Mutations in a nanobody designed against a Burkholderiales response regulator

The target is a response regulator transcription factor from Burkholderiales, possibly a single domain of it: MPPAYRIAVVESDDLMRQLIVQWLAEAGHTVTVAQPGTLAGLQVDLVIANVSSPRSAAPLVRRLKALQHVPLIVLSARLGRGQGTSAPLIGQLGAAAVLPKPFTHGELMQAVETAMG

The starting nanobody, numbered sequentially along its chain, is: QVQLVESGGGLVQPGGSLRLSCAASGSISSLKDMGWYRQAPGKQRELVAHIFSRGSTIYADSVKGRFTISRDNAKNTVYLQMNSLKPEDTAVYYCNEGEPVVGSSAELDADNADSWGQGTQVTVSS

Modelled complex:
């Protein structure tokens, strides 16, 4: 049986958020939609969050550092596929994994496995 | 080769209703992930509604509460019931098979561009 995780999702685009939530729920995970300001009150195993720019990421980075030891997957259109690079603020998140947009169902599932393994 | 044929479009007044059909032709045993998309002149094609293989559904915010996607596996057909139509719903509507991708706001791509049918025109005009 694959493990089930409690996952917070931070994504402001309604349709993309619905897709992500549905895919994670089909895998057996418990998904909570969150904002950066509400993350500290959640008991989750993983955070998946969209980052649209380095400057808009600062509140998220601050909240995630306060959560210590919860892995982060960053969803970003601004990171190049195949480079394995991180934006300056994303690199400061430590053990964060990055999933460049666009991504498929399978790519999201692989990112979860990698972040939790 | 399997083809998907959209039908049921037309000209309606604001507040009206239409039901679109997406029928599979050829040898297909069952429908799985299916979506309705629309493209207005000068705009990119956008996902309107999706029905997952297990039957759950999602909707674009602009159509929630007004549109309903459904599937009839016995007829090999997917429907889009469109109620309370607005002029902003004017577009060519297409169905397609497969899971969408999560992209940027411009992302309705493109992976399936060669598999799109002719679509069915919906025009909402007073």
């Amino acid at each position: 049986m694959p493990p089930a995780y409690r996952i917070a999702v931070v994504e402001s685009d309604d349709l993309m958020r619905q897709l992500i939530v549905q895919w994670l729920a089909e895998a057996g995970h418990t998904v909570t939609v969150a904002q950066p300001g509400t993350l500290a009150g959640l008991q989750v195993d993983l955070v998946i969050a969209n980052v649209s720019s380095p400057r808009s990421a600062a509140p998220l980075v601050r909240r995630l550092k306060a959560l210590q030891h919860v892995p982060l997957i960053v969803l970003s259109a601004r990171l190049g596929r195949g480079q394995g690079t991180s934006a300056p603020l994303i690199g400061q998140l430590g053990a964060a994994a990055v999933l460049p947009k666009p991504f498929t169902h399978g790519e999201l599932m692989q990112a979860v496995e990698t972040a939790m393994g | 080769q399997v083809q998907l044929v959209e039908s049921g479009g037309g000209l309606v007044q604001p507040g009206g209703s239409l039901r679109l059909s997406c029928a599979a032709s050829g040898s297909i045993s069952s429908l799985k992930d299916m979506g309705w998309y629309r493209q207005a002149p000068g705009k990119q094609r956008e996902l309107v509604a999706h029905i997952f293989s297990r039957g759950s559904t999602i909707y674009a915010d602009s159509v929630k509460g007004r549109f309903t996607i459904s599937r009839d596996n016995a007829k090999n057909t997917v429907y889009l019931q469109m109620n309370s139509l607005k002029p902003e719903d004017t577009a060519v509507y297409y169905c397609n098979e497969g899971e969408p991708v999560v992209g940027s706001s411009a992302e309705l791509d493109a992976d399936n561009a060669d598999s799109w049918g002719q679509g069915t025109q919906v025009t909402v005009s007073s």

All structures and effects on binding described here come from computational prediction, and none from laboratory measurement.

According to the prediction, F52I+I58L makes the binder much worse at holding the target. Both positions lie in CDR2, where F52 rests against target Q22 and I58 against target L15, Q18 and L19. The variant cannot be placed reliably on the target, which suggests that hydrophobic character alone is insufficient at one or both positions. The starting design remains the running best.

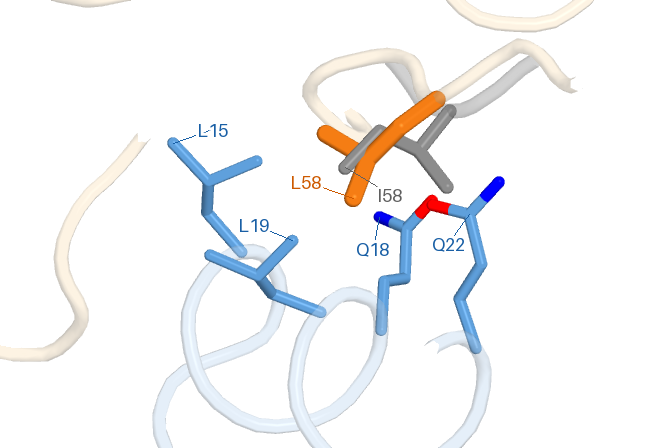
I58L near target L15, Q18, L19 and Q22, with the old side chain gray, the new one orange and target residues blue. Dashes in these pictures mark polar contacts in a single prediction; a bond that most other predictions lack is treated as absent in the text.

Judged against the running best, the I58S+S105W variant's predicted hold is far looser. Serine removes most of the hydrocarbon that I58 lays against the target's leucines, while tryptophan adds bulk at a CDR3 position that only grazes target M16. Again no dependable complex emerges, and either mutation could be responsible.

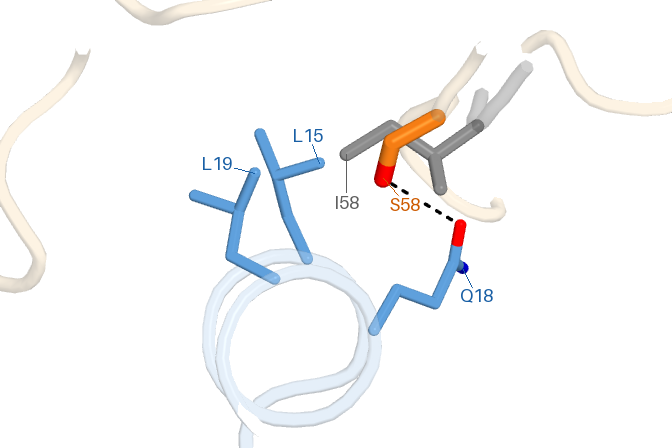
I58S beside target L15, Q18 and L19.

The F52L+S56L variant is expected to lose much of its affinity. Target Q22 meets both the ring of F52 and a hydrogen bond from S56, and leucine side chains offer neither a ring nor a polar group. This may explain the loss, although the modelled complex is too uncertain to show new contacts.

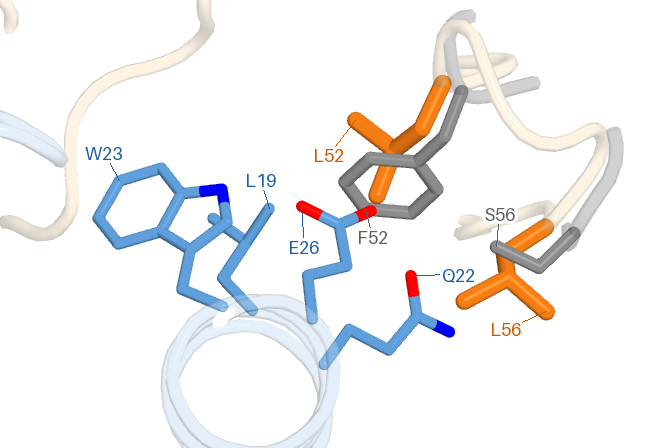
F52L+S56L with target L19, Q22, W23 and E26.

When L108I+D109R is introduced into the running best, predicted binding improves. Neither original CDR3 residue touches the target consistently. Now I108 lies against the hydrophobic helical patch of target L15, M16 and L19, and R109 reaches target P102. Binder V102 trades target I20 for K101, and binder E99 loses its hydrogen bond to target W23. The added nonpolar packing plausibly outweighs these losses, though the mutations cannot be credited separately. This design becomes the running best.

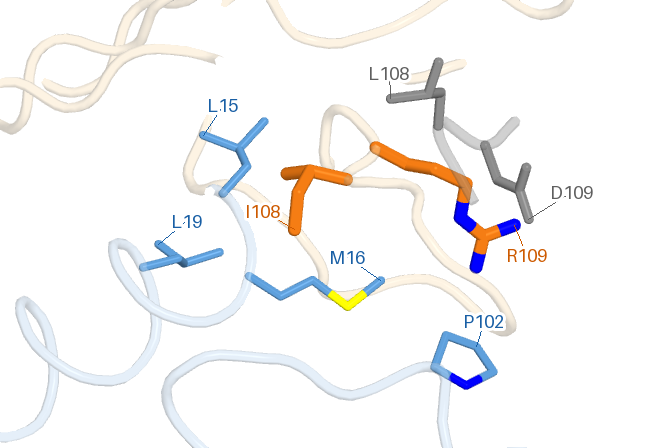
L108I+D109R with target L15, M16, L19 and P102, the old binder superimposed on the new pose.

For F52M+S104V, the computed consequence is that binding worsens. M52 retains the contacts of F52, now target L19 and Q22, and adds E26, while V104 remains peripheral, like the serine it replaces. Binder R54 gains a hydrogen bond to the target E26 backbone, but framework L47 leaves target L15 and E99 loses its bond to target H105. These distant losses may reflect a small shift of the binder, and the pair is dropped.

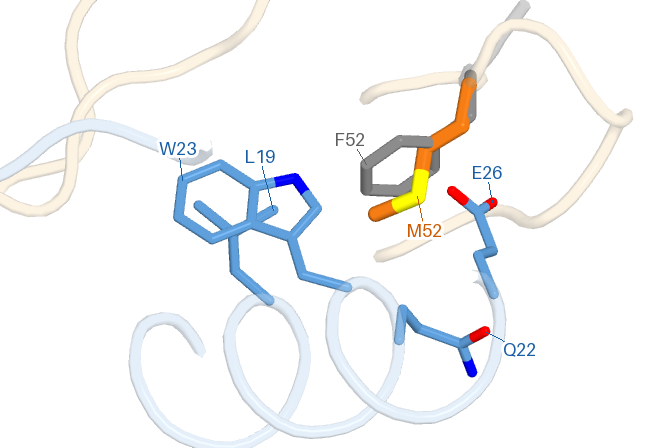
F52M among target L19, Q22, W23 and E26.

The prediction is that E99P+E107D leaves the binder far less able to hold the target. In CDR3, E99 both leans on target H105 and hydrogen-bonds to it, whereas proline makes no lasting contact. The shorter D107 also gives up a faint contact with target M16. Binder V101 gains target P102 and F103, apparently too little to compensate, and the running best stands.

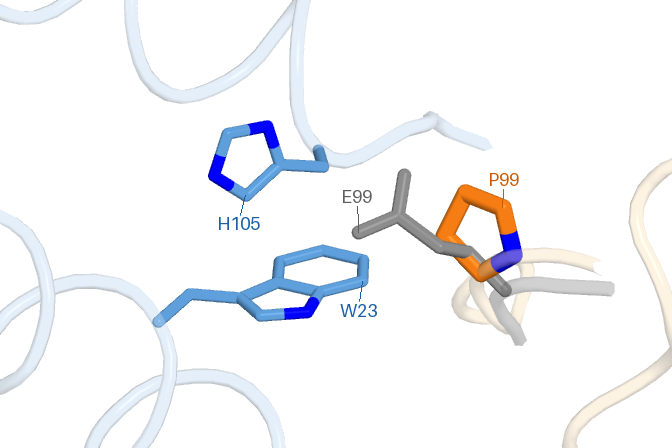
E99P near target W23 and H105.

Relative to the running best, the modelled hold of I58V+E99Y is looser. V58 reaches the same residues as isoleucine, but the neighbouring Y59 loses its backbone hydrogen bond to target Q18. Y99 lies against target W23 and H105 without glutamate's hydrogen bond, and binder D33 comes near the similarly charged target E26. The extra aromatic packing seems not to repay these polar costs, so neither mutation is kept.

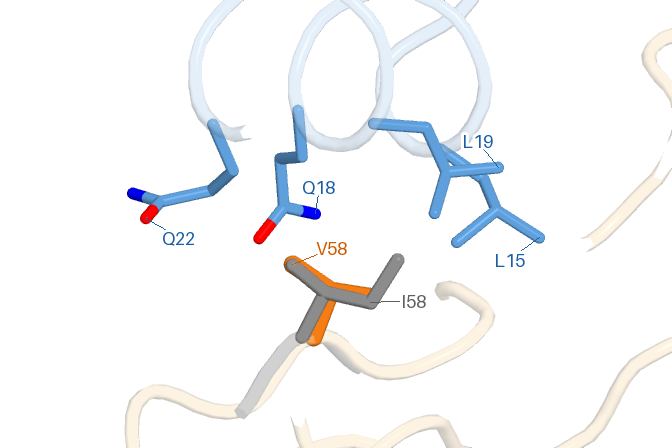
I58V against target L15, Q18, L19 and Q22.

The S56N+S104E variant is predicted to gain affinity. N56 preserves the hydrogen bond to target Q22 and also packs against it, as suits a somewhat larger polar side chain. Binder E104 stays at the margin, brushing target A77, K101 and P102, where nearby positive charge could favour a glutamate, although no salt bridge appears. Both mutations pass into the running best.

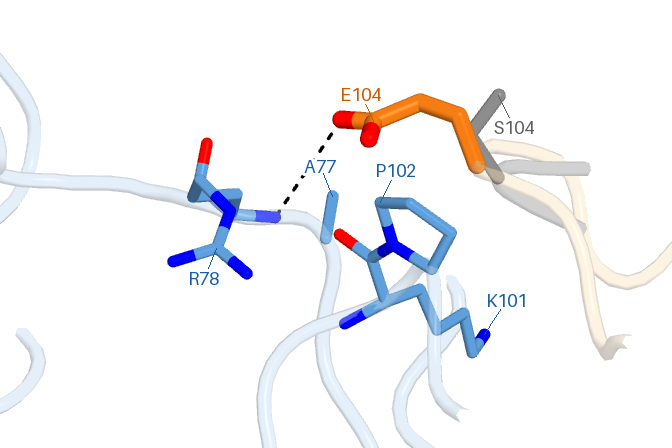
S104E near target A77, R78, K101 and P102.

Introducing Y59Q+V102F greatly weakens computed binding. Q59 keeps the bond to target Q18, which depends on the backbone. Binder V102 sits among target M16, W23, K101 and F103, with a backbone hydrogen bond to F103. Phenylalanine retains these contacts and extends to target E11, L19, I20 and L75, while binder I108 loses target L19. The ring may crowd a site better suited to valine, and the design is set aside.

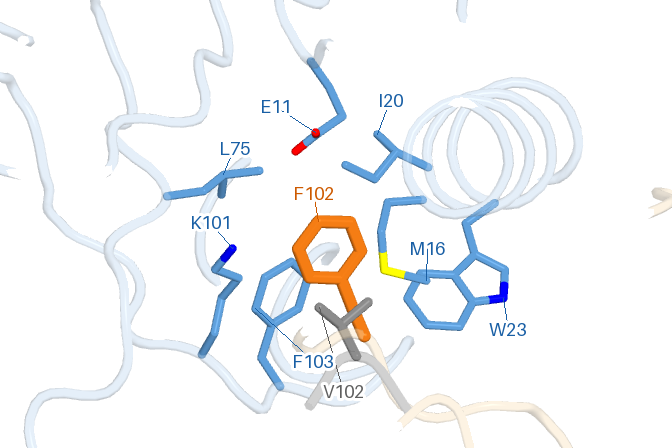
V102F among target E11, M16, I20, W23, L75, K101 and F103.

With S105N+A106G, predicted binding improves. Binder position 105 has no persistent contact before or after, and G106 skims target D13, M16 and K101 just as alanine does. The contacts therefore do not explain the gain, though glycine and asparagine may accommodate the turn of CDR3 more easily. The variant becomes the running best.

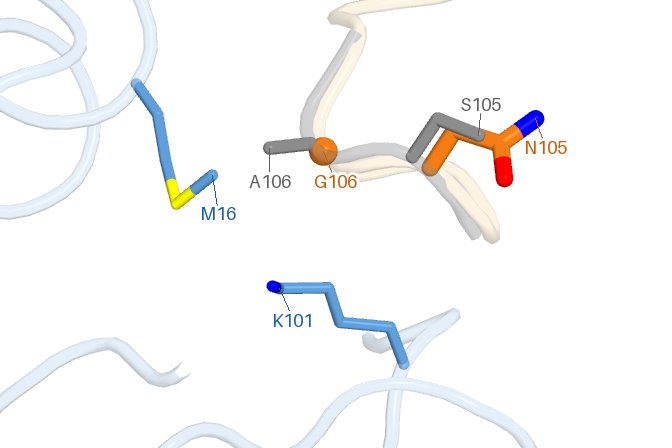
S105N+A106G near target M16 and K101.

According to the model, I58R+I108L makes the binder much poorer at holding the target. Both isoleucines cover target L15 and L19, and without them no trustworthy complex is found. A charged arginine seems ill suited to this nonpolar surface, but the return to leucine at 108 may also contribute. Both isoleucines stay.

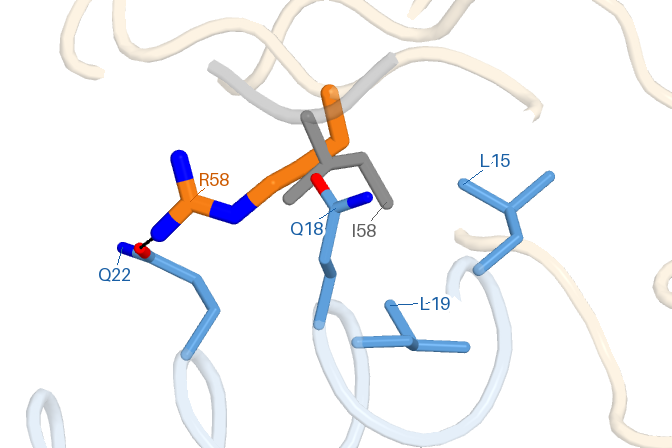
I58R facing target L15, Q18, L19 and Q22.

Compared with the running best, V102F+G103S has a far looser predicted hold. Binder F102 gains target L19 and I20 but loses K101 and the backbone bond to F103, and I108 loses target M16. Binder S103, like glycine, hardly meets target K101 and P102. The pair is discarded. Both designs carrying F102 cost I108 a contact, which supports the inference that the ring disturbs neighbouring packing.

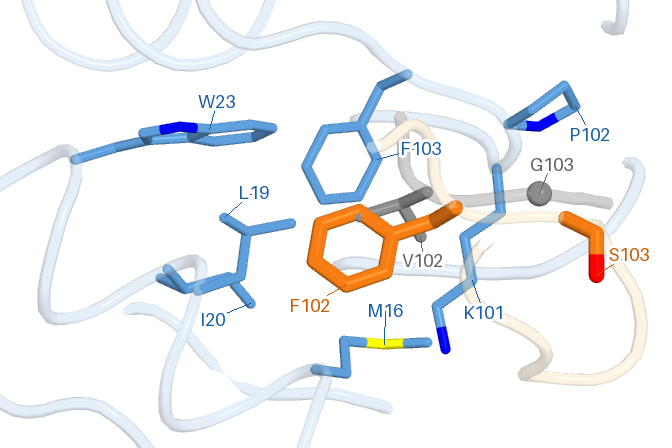
V102F+G103S with target M16, L19, I20, W23, K101, P102 and F103.

The S53L+R109P variant is expected to suffer a large loss of affinity. S53 and R109 only brush target E26 and P102, respectively, and their replacements make no stable contact. More tellingly, I108 comes away from target L15 and M16, despite new contacts at binder E99 and V101. Proline may constrain the backbone so that its neighbour cannot settle on the patch. The running best is unchanged.

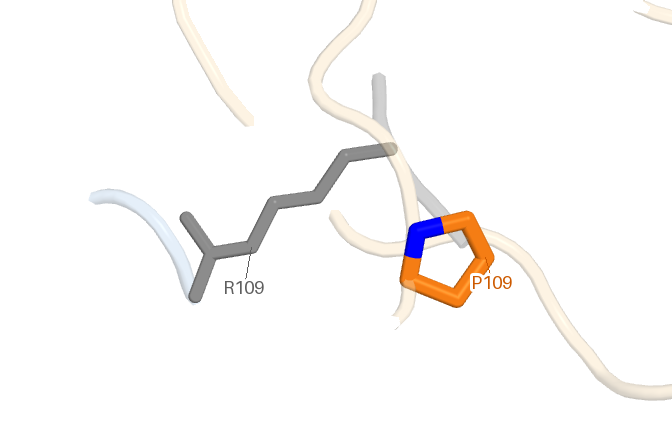
R109P, with the old binder superimposed on the new pose and no target residue close enough to draw.

When F52Y+I108L is introduced, modelled binding is greatly weakened. Y52 keeps target Q22 but loses L19, perhaps because its hydroxyl displaces the ring. L108 touches the same residues as isoleucine, so any cost there is not evident from the contacts. Neither mutation is carried forward.

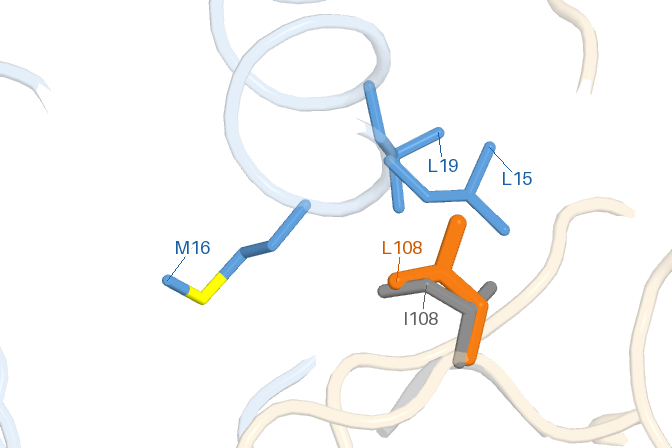
I108L against target L15, M16 and L19.

For F52L+G103V, the prediction is that binding worsens sharply. L52 keeps target Q22 but exchanges L19 for W23 and E26, while binder V103 presses on target P102, which glycine scarcely reaches. Binder P100 and V102 gain contacts, yet I58 loses target L15. Poorer CDR2 coverage of the target's leucines is a plausible cause, and the pair is not retained.

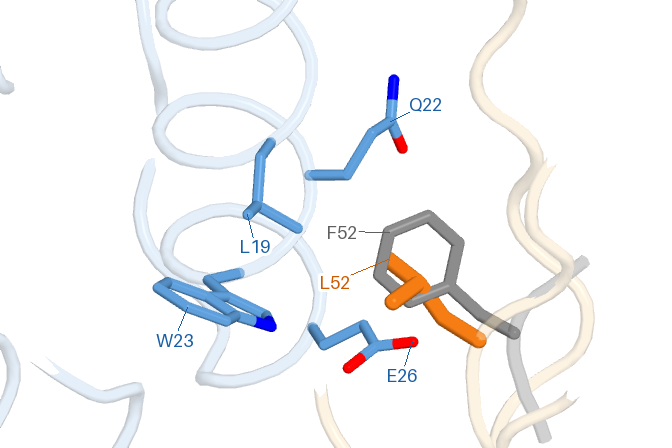
F52L with target L19, Q22, W23 and E26.

According to the prediction, F52W+I108M makes the binder worse at holding the target. W52 still meets target L19 and Q22, M108 still covers target L15, M16 and L19, and E99 regains its hydrogen bond to target W23. The contacts do not account for the decline, which may lie in finer details of shape or in methionine's flexibility. The running best stands.

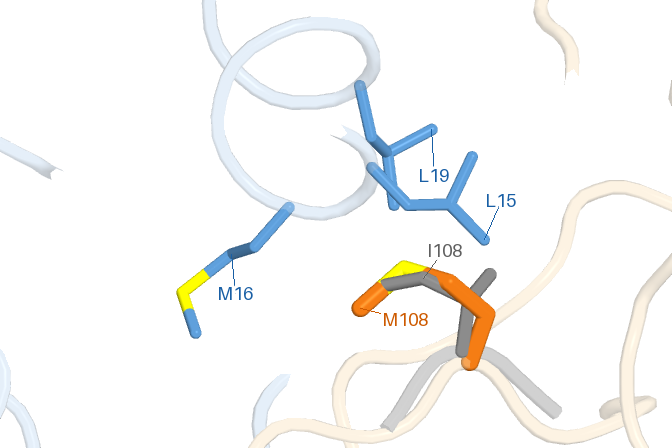
I108M beside target L15, M16 and L19.

The best design overall carries S56N+S104E+S105N+A106G+L108I+D109R. Its complex is modelled with confidence, and it is predicted to bind far better than the starting nanobody. Its sequence is: QVQLVESGGGLVQPGGSLRLSCAASGSISSLKDMGWYRQAPGKQRELVAHIFSRGNTIYADSVKGRFTISRDNAKNTVYLQMNSLKPEDTAVYYCNEGEPVVGENGEIRADNADSWGQGTQVTVSS

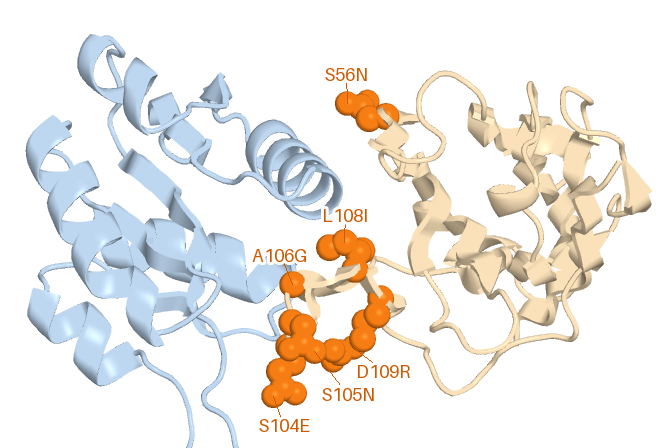
The final complex, with the target pale blue, the binder pale orange and side chains that differ from the start as orange spheres.

The predictions favour a binder that covers the target's L15, M16 and L19 patch with closely fitted nonpolar side chains: isoleucine at 58 and 108 and phenylalanine at 52, supported by L47 and P100. Every design replacing one of those isoleucines or the phenylalanine fares worse, even with similar residues, although mutations always come in pairs and individual preferences remain inferences. At binder position 102 they favour a compact valine that fits among target M16, W23, K101 and F103 and keeps the backbone bond to F103.

Around this core, the favoured polar partners are N56 for target Q22, the Y59 backbone for target Q18, K64 for a salt bridge with target D14, and E99 for target H105. At the edge, binder E104 lies against target R78 in the final model, and the preferred loop has N105, G106 and R109. The predictions argue against an aromatic ring at 102, a small polar or charged residue at 58, replacing the glycine at 103, and proline at 99 or 109. Additional contacts alone are a poor guide, since several designs gain them while giving up established packing or hydrogen bonds and are predicted to bind less well.